Student: The target is an Hpt domain-containing protein from unclassified Sarcina: MGLTISEFYSRTGGNYQEVISHLADEKRVARFLKMFLSDPSFESLEEALEQGNVQEAFRAVHTLKGVCLNMGFSGLYKECNKVTEDLRSGNLEAGMQNMPALRQRYRSIVESIGQLDQV

The starting antibody Fv, numbered sequentially along each chain, is: VH: EVQLVESGGDLVKPGGSLKLSCAASGFTFDQYMMSWVRQTPDKRLEWVATISSDGSTTYYPDTVKGRFTISRDNAKNTLYLQMSSLKSEDTAMYYCTRARGHDSPYFLGFEYWGQGTSVTVSS VL: NIMMTQSPSSLAVSAGEKVTMNCKSSQSLLNEDLEINFLAWYQQKPGQSPKLLIYWADARNSGVPDRFTGSGSGTDFTLTISSVQTEDLAVYYCHQTLDSDGQTFGGGTKLEIK

Backbone model:
């Protein structure tokens, strides 16, 4: 038994009403949720941090933050914002210390998207 | 409310340079893609440049690539367009625009537009 | 570059009439995976800056009256005003955003009120 889109947002603590106002209708919300699975920003962030590339890590997490705002991923947005501000100041060590919480939120969202009903 | 105020338009000779500015207020500037769009005297609209919210990625059409540079200073809430090697066909009203929505792999259009600043390139 | 052709170049109607104007692209603007057409419509009233009306071909921007409807897919798009008001006097532009390095606008349709 899979999740409806409404159940997905309730479970993940997002603002579904705000999201639908951006994306126009529920069918498009569903397509963008599935498209999020292909967004490279999280993998790019991980890769850049592993290489110590603060500039690319900043670009990647800032992009992921913007996607979270558009999609109403409030929890992941907050974690992305922390890492974004750490990396904006050049503080790689602080950014890496905040990554476990970001990863947890990211994985939870990806798993929940995988549980959506066929629409 | 969202305000975009352009400045720096002027009369310049062909081959000259000019830097346009756009002061932004009423929104969190560093969360939005910004663009320049120009309107030529015959009223046609032409996209000129786009910059990502963090400034890391820029986009240009072939007509201005190599001559124009879009940039932003997120600490000052200001967007810039550095123009060089100006031609008579660059004569236009230059508008600062803010994208609808945040950085993403999809674009929703230019939601807010300033009043424009006039650039004339003439011998 | 994707060419955008608008028709007619101008038209005049009486207030209250239905207006239809067209925009044709030289190649498809449809993203099949998203089922979204990357086409926007703008309104420019005399002496004013352009204003976003429609994005993704058929989604109305905030504050845009119900009388404005975007439709179409692929290469052929339509902006319809169901009952024209005197304040709708403007030039209307379509805009493709499929090619992020080659965004282009149509030449515009001028709407006059008799």
């Amino acid at each position: 038994m899979g999740l409806t889109i409404s159940e997905f947002y309730s479970r993940t603590g997002g603002n579904y009403q705000e999201v639908i106002s951006h994306l126009a209708d529920e069918k498009r919300v569903a397509r963008f949720l599935k498209m999020f699975l292909s967004d490279p920003s999280f993998e790019s962030l991980e890769e850049a941090l592993e290489q110590g590339n603060v500039q690319e890590a900043f670009r990647a997490v800032h992009t992921l933050k913007g996607v979270c705002l558009n999609m109403g991923f409030s929890g992941l947005y907050k974690e992305c914002n922390k890492v974004t501000e750490d990396l904006r100041s050049g503080n790689l060590e602080a950014g890496m210390q905040n990554m476990p919480a970001l990863r947890q939120r990211y994985r939870s969202i990806v798993e929940s998207i995988g549980q959506l009903d066929q629409v | 409310e969202v305000q975009l105020v352009e400045s720096g338009g002027d009369l310049v000779k062909p081959g000259g340079s000019l830097k346009l500015s756009c002061a932004a207020s009423g929104f969190t500037f560093d969360q939005y893609m910004m663009s320049w769009v120009r309107q030529t005297p015959d009223k046609r609209l032409e996209w000129v440049a786009t910059i990502s919210s963090d400034g890391s990625t820029t986009y240009y059409p072939d007509t201005v690539k190599g001559r124009f540079t879009i940039s932003r200073d997120n600490a000052k809430n200001t967007l810039y367009l550095q123009m060089s090697s100006l031609k008579s066909e660059d004569t236009a009203m230059y508008y600062c625009t803010r994208a609808r929505g945040h950085d993403s792999p999809y674009f929703l259009g230019f939601e807010y537009w300033g009043q424009g600043t006039s650039v004339t390139v003439s011998s | 570059n994707i060419m955008m052709t608008q028709s007619p170049s101008s038209l005049a109607v009486s207030a209250g009439e239905k207006v239809t104007m067209n925009c044709k692209s030289s190649q498809s603007l449809l993203n099949e995976d998203l089922e979204i057409n990357f086409l926007a419509w703008y309104q420019q009233k005399p002496g004013q800056s352009p204003k976003l009306l429609i994005y993704w071909a058929d989604a109305r921007n905030s504050g845009v009256p119900d009388r404005f409807t975007g439709s179409g897919s692929g290469t052929d798009f339509t902006l319809t005003i169901s009952s024209v008001q005197t304040e709708d006097l403007a030039v209307y532009y379509c805009h493709q955003t499929l090619d992020s390095d080659g965004q282009t606008f149509g030449g515009g349709t001028k709407l006059e009120i008799k």

Tutor: All structures here are models, and all effects on binding are predicted from them rather than measured.

Student: The first candidate combines VH Gly101Lys in CDR-H3 with VL Leu34Met in CDR-L1. The glycine grazes target Asn70, and the leucine rests against target Arg31, Phe32 and Met35. What happens?

Tutor: Computed binding goes down, so the starting design remains our reference, the best so far. The pose is too uncertain to show new contacts. Lysine might crowd the loop, or methionine might fit less snugly.

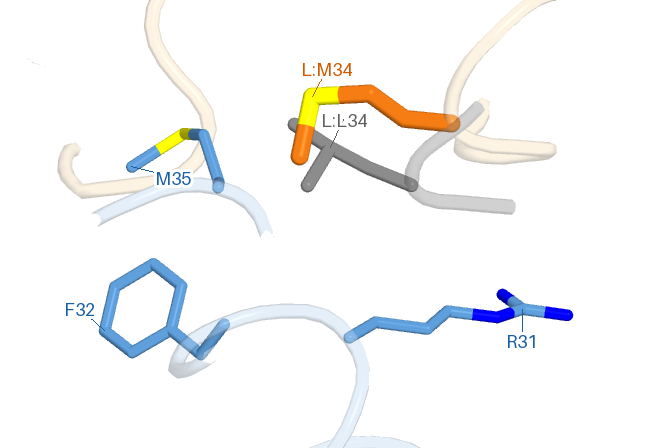
VL Leu34Met near target Arg31, Phe32 and Met35, with the old side chain gray, the new one orange and target residues blue. Each close-up shows one of several predicted models, with close polar atoms joined by dashes; the discussion ignores those that don't recur across predictions.

Student: What about VH Tyr106Ser with VL Leu34Tyr? Both original residues touch target Phe32, the leucine also reaching Arg31 and Met35.

Tutor: The pair is predicted to be harmful, and no reliable pose emerges. Losing one ring and adding another may disrupt the hydrophobic cover over target Phe32.

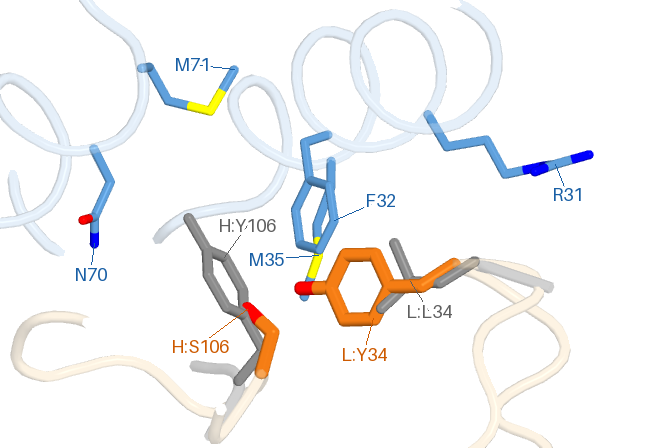
VL Leu34Tyr and VH Tyr106Ser laid onto the reference pose, with target Arg31, Phe32, Met35, Asn70 and Met71.

Student: Suppose we take VH Ser104Tyr and VL Asp58Tyr. The serine brushes target Val67 and Asn70, while the aspartate, in CDR-L2, forms a salt bridge with target Arg28.

Tutor: That candidate comes out behind in the prediction, with its placement unresolved. Tyrosine cannot supply the aspartate's charge, and a ring may be too large at VH 104, but either explanation is tentative.

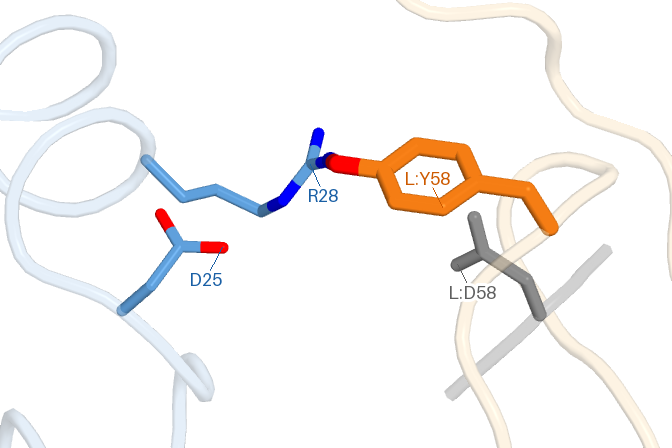
VL Asp58Tyr with target Asp25 and Arg28.

Student: How do VH Ser52Asn and Ser56Met fare? Neither of these CDR-H2 serines touches the target consistently.

Tutor: The modelled interaction gets much stronger, and both mutations enter the reference. VH Asn52 still has no consistent contact, and Met56 only skims target Phe58 and Arg59. VH Asp54 leaves target Phe58, while VH Phe107 in CDR-H3 now settles against target His22, Leu23 and Phe32. The benefit may therefore be indirect, through how the loops sit.

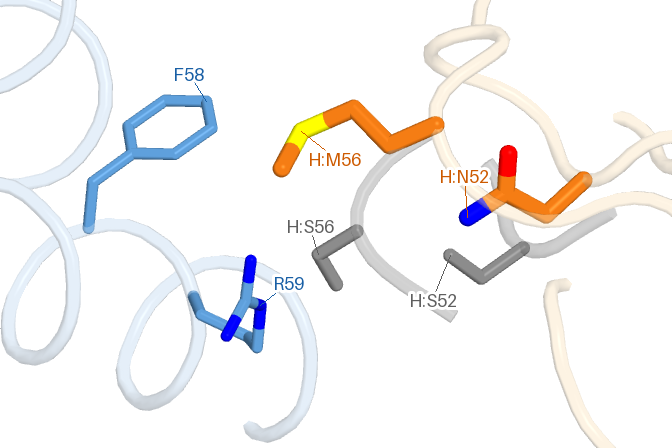
VH Ser56Met and Ser52Asn with target Phe58 and Arg59.

Student: Now VH Asp54Ser with VL Leu34Asn. The aspartate lies against target His62, and the leucine against target Arg31, Phe32 and Met35.

Tutor: Together they are predicted to destabilize the complex greatly. VH Ser54 keeps its histidine contact, but VL Asn34 retains only target Met35. The binder shifts, and VH Phe107 loses target His22 and Leu23. A polar amide plausibly suits this greasy patch poorly, though the serine could contribute too.

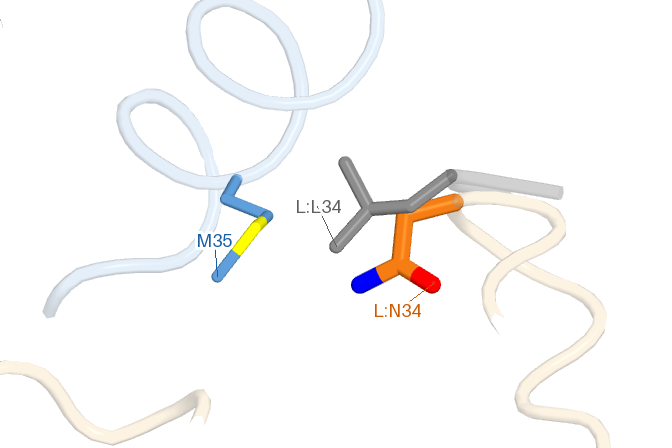
VL Leu34Asn near target Met35, with the old binder laid onto the new pose.

Student: And VH Ser53Asp with His102Trp? The serine just reaches target His62. The histidine contacts target Gly66, Leu69 and Asn70, with a backbone hydrogen bond to Asn70.

Tutor: Computed binding falls sharply. VH Asp53 gains a hydrogen bond to target His62 and a salt bridge to Lys65, and VH Trp102 reaches target Glu18 and His22 while keeping Leu69 and Asn70. But the pose moves, and VH Phe107 loses target His22, Leu23 and Phe32. The new contacts seem a poor trade for that packing.

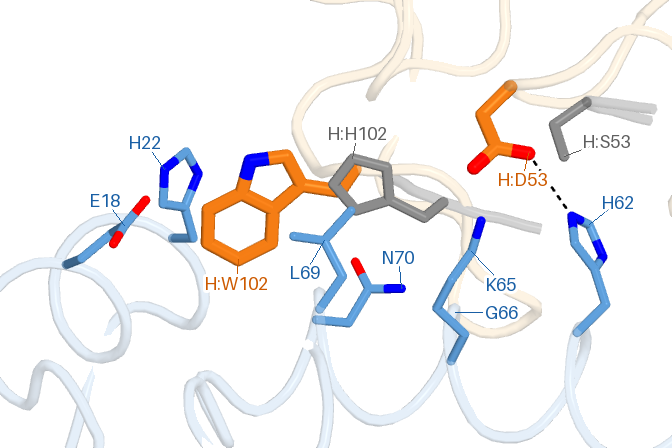
VH His102Trp and Ser53Asp with target Glu18, His22, His62, Lys65, Gly66, Leu69 and Asn70.

Student: What of VH Ser53Ala with Met56Ser? The serine lightly touches target His62, and the methionine target Phe58 and Arg59.

Tutor: They are predicted to be harmless, with no gain, so the reference stays. VH Ala53 still grazes target His62, and VH Ser56 target Arg59. Neither the hydroxyl nor the methionine looks essential, which hints that VH Asn52 matters more in the earlier gain.

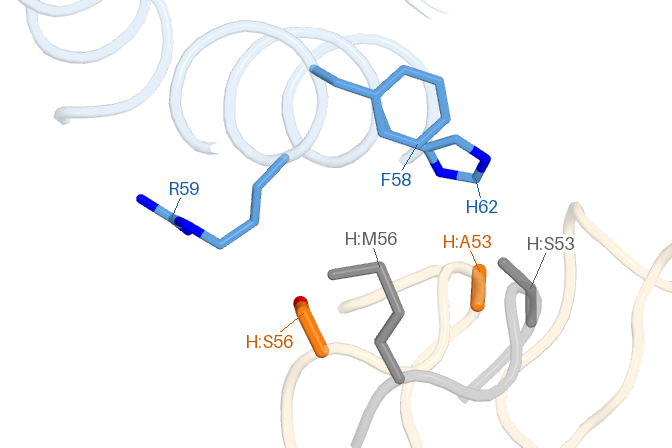
VH Met56Ser and Ser53Ala with target Phe58, Arg59 and His62.

Student: Consider VH Gln31Asp alone, in CDR-H1. The glutamine leans on target Leu69 and hydrogen-bonds to Tyr77.

Tutor: It is predicted to stabilize the complex and joins the reference. Aspartate keeps both contacts, nestles against target Tyr77 and adds a salt bridge to Lys65. VH Asp30 also engages that lysine, and VH Tyr32 meets target Leu69, although VH Asp54 and His102 lose some packing. Negative charge beside the lysine is the likely advantage.

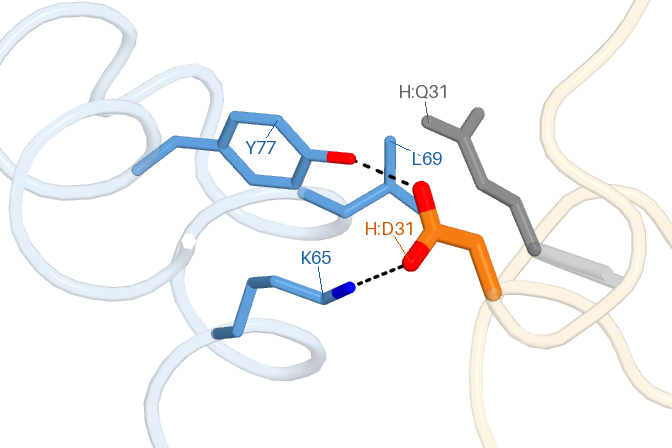
VH Gln31Asp with target Lys65, Leu69 and Tyr77.

Student: Next is VH Ser53Asn with VL Ser62Tyr. These serines make only glancing contact, with target His62 and Ser21 respectively.

Tutor: This one comes out far behind in the prediction. VH Asn53 presses closer to target His62, and VL Tyr62 finds no lasting partner. Elsewhere, VL Tyr55 and Ala59 lose target Ala24, and VL Glu35 loses its backbone hydrogen bond to target Arg28. Added bulk at either site may unsettle the VL side.

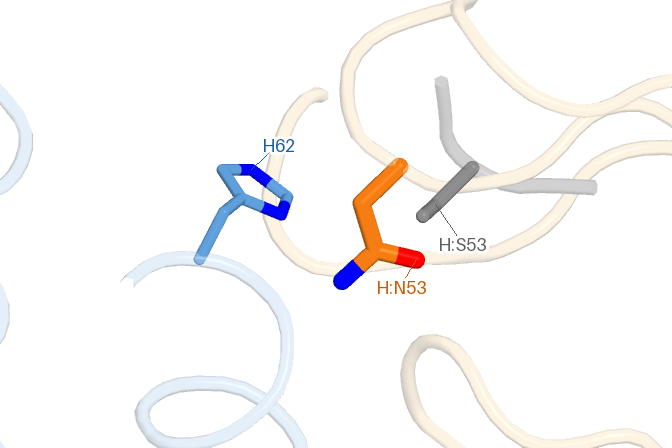
VH Ser53Asn with target His62.

Student: How about VH His102Ile with VL Asp58Glu? The histidine sits on target Gly66 and makes a backbone hydrogen bond to Asn70, while the aspartate pairs with target Arg28.

Tutor: The modelled interaction gets much weaker, and there is no trustworthy pose to inspect. Branched isoleucine may fit the helix surface worse than a flat ring, or glutamate may be too long despite keeping the charge.

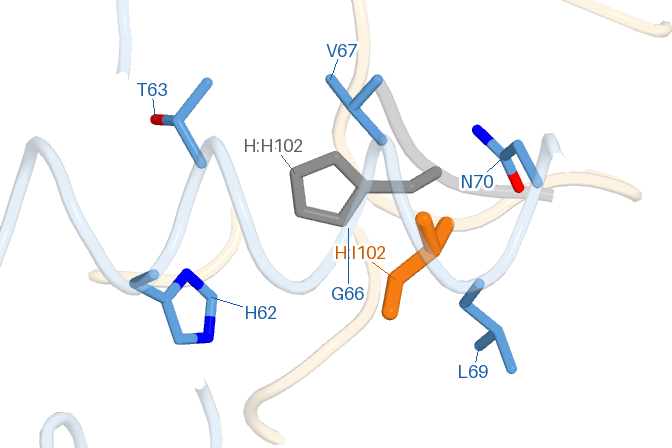
VH His102Ile with target His62, Thr63, Gly66, Val67, Leu69 and Asn70.

Student: What does VH Tyr32Leu do by itself? The tyrosine, in CDR-H1, rests on target Leu69.

Tutor: It is predicted to be very harmful. Leucine hardly reaches target Leu69, and the binder shifts. CDR-H2 picks up contacts, but VH Asp30 loses its hydrogen bond to target His62 and its salt bridges to Lys65 and Arg88. The ring probably helps position this acidic loop.

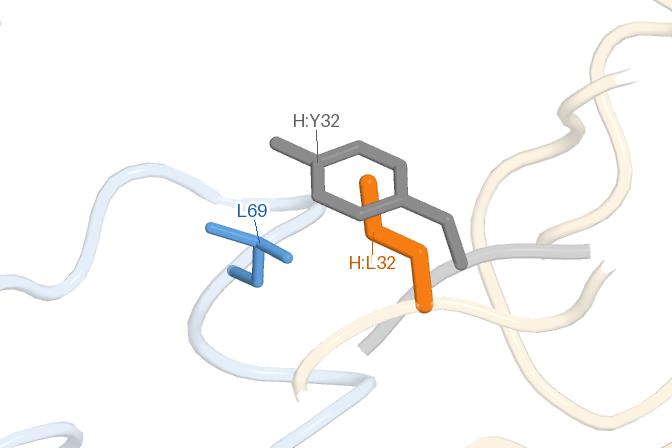
VH Tyr32Leu with target Leu69.

Student: And VH Thr28Phe with Met56Ser? The threonine skims target Tyr77, and the methionine now has no regular partner.

Tutor: Computed binding is essentially unchanged, and we keep the reference. VH Phe28 only skims the same tyrosine, and VH Ser56 stays clear of the target. Both positions appear peripheral.

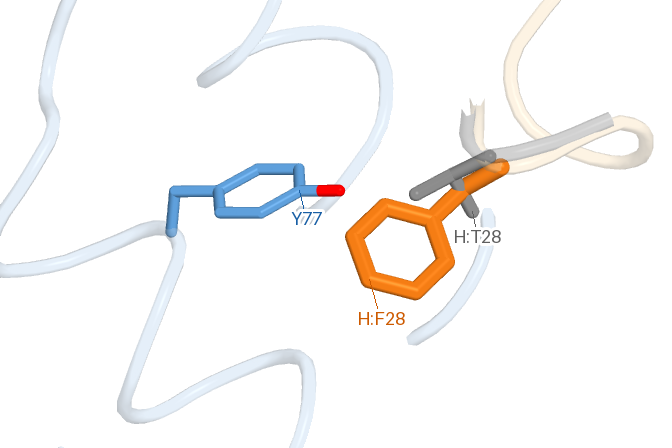
VH Thr28Phe with target Tyr77.

Student: Take VH Phe107Tyr with VL Arg60Thr. The phenylalanine contacts target His22, Leu23, Phe32 and Asn70, whereas the arginine has no stable contact.

Tutor: The prediction puts this pair well behind. Neither new residue holds onto the target, VL contacts with target Arg31 and Ala24 are lost, and VH Asp30 ends up near the like-charged target Glu85. A hydroxyl may be hard to accommodate at VH 107, though the VL mutation could share responsibility.

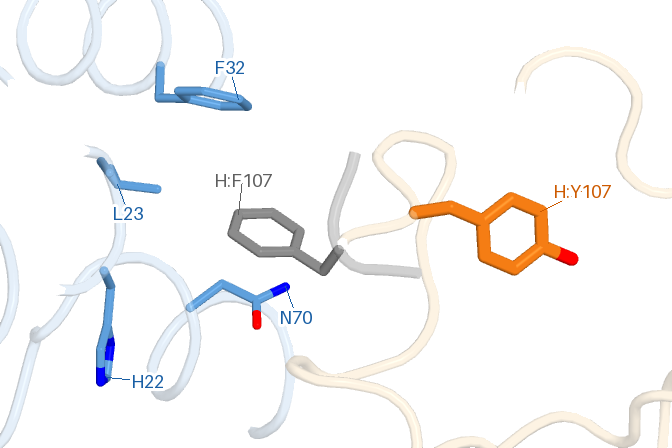
VH Phe107Tyr with target His22, Leu23, Phe32 and Asn70.

Student: What about VH Thr28Ile with VL Glu35Asp? The threonine grazes target Tyr77. The glutamate, in CDR-L1, forms salt bridges with target Lys27 and Arg31, lies along Arg31, and has a backbone hydrogen bond to Arg28.

Tutor: The modelled interaction is about as strong as before, so neither is adopted. VH Ile28 brushes target Lys65 and Tyr77, and the shorter VL Asp35 keeps only the backbone bond. Those salt bridges may contribute little, as is common when water competes for the charges.

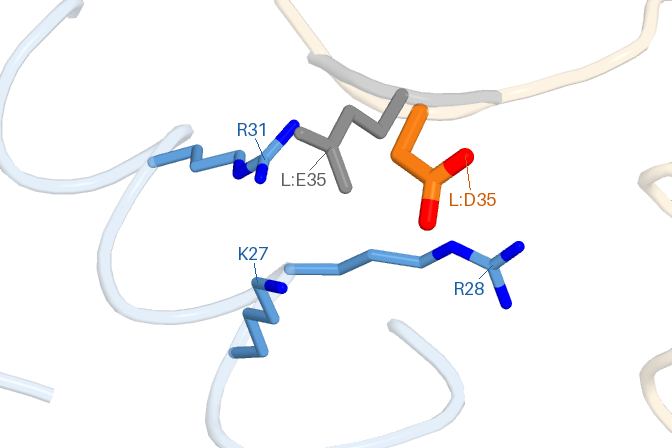
VL Glu35Asp with target Lys27, Arg28 and Arg31.

Student: How does VH Phe107Leu do alone, replacing the ring that meets target His22, Leu23, Phe32 and Asn70?

Tutor: Computed binding drops steeply. Leucine makes no persistent contact, and both CDR-H1 and CDR-L1 lose interactions. Hydrophobicity alone seems insufficient: taken with the tyrosine candidate, this suggests the site needs phenylalanine's particular shape.

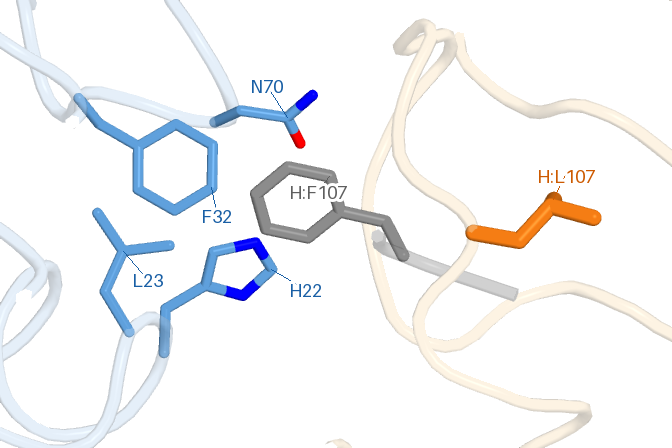
VH Phe107Leu with target His22, Leu23, Phe32 and Asn70.

Student: And VH Asp31Thr? The aspartate forms a salt bridge with target Lys65, touches Leu69 and Tyr77, and hydrogen-bonds to that tyrosine.

Tutor: It is predicted to destabilize the complex severely. Threonine keeps only target Leu69, VH Asp30 loses target Lys65, and VH Tyr32 comes off target Leu69. Glutamine offers the hydrogen bond, aspartate adds charge, and threonine supplies neither here, which may explain aspartate's lead.

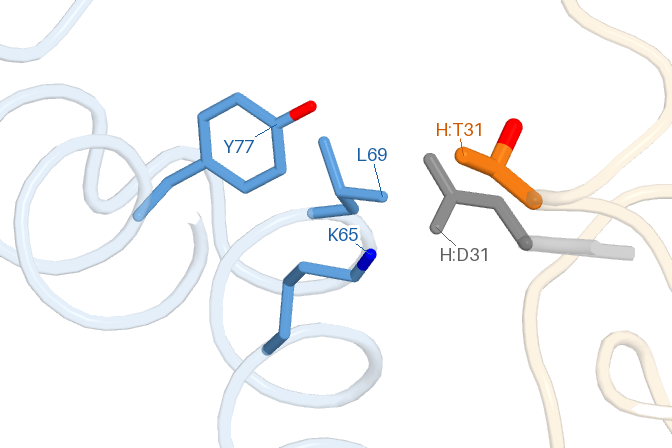
VH Asp31Thr with target Lys65, Leu69 and Tyr77.

Student: Which design is best overall?

Tutor: The reference carrying VH Gln31Asp, Ser52Asn and Ser56Met comes out far ahead of the start in the prediction, with a confidently modelled interface: VH: EVQLVESGGDLVKPGGSLKLSCAASGFTFDDYMMSWVRQTPDKRLEWVATINSDGMTTYYPDTVKGRFTISRDNAKNTLYLQMSSLKSEDTAMYYCTRARGHDSPYFLGFEYWGQGTSVTVSS VL: NIMMTQSPSSLAVSAGEKVTMNCKSSQSLLNEDLEINFLAWYQQKPGQSPKLLIYWADARNSGVPDRFTGSGSGTDFTLTISSVQTEDLAVYYCHQTLDSDGQTFGGGTKLEIK

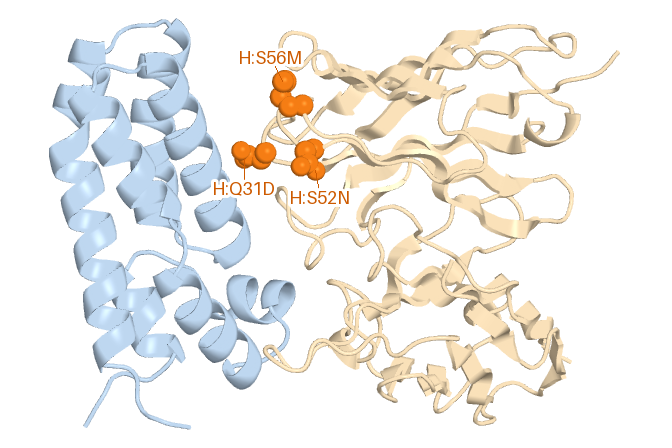
The whole final complex, with the target pale blue, the binder pale orange and side chains that differ from the start as orange spheres.

Student: So what does this target want from a binder?

Tutor: The predictions favor phenylalanine at VH 107 against target His22, Leu23 and Phe32, with VH Tyr106, VL Leu34 and VL Trp56 also covering Phe32. They favor aspartates at VH 30 and 31 facing target Lys65, and an aromatic VH Tyr32 on target Leu69. VH Asn52 is worth retaining, though its role is unexplained.

The favored design also has VH His102 on target Gly66, VL Tyr55 hydrogen-bonding to the target backbone around His22, and VL Asp58 paired with target Arg28, but no single mutation isolates their contributions. VH 28 and 56 appear tolerant, as does aspartate at VL 35.

The predictions argue against leucine in place of the rings at VH 32 or 107, and against threonine at VH 31. More tentatively, they discourage enlarging VH 53, replacing VL Leu34, or gaining contacts at the expense of the packing around VH Phe107.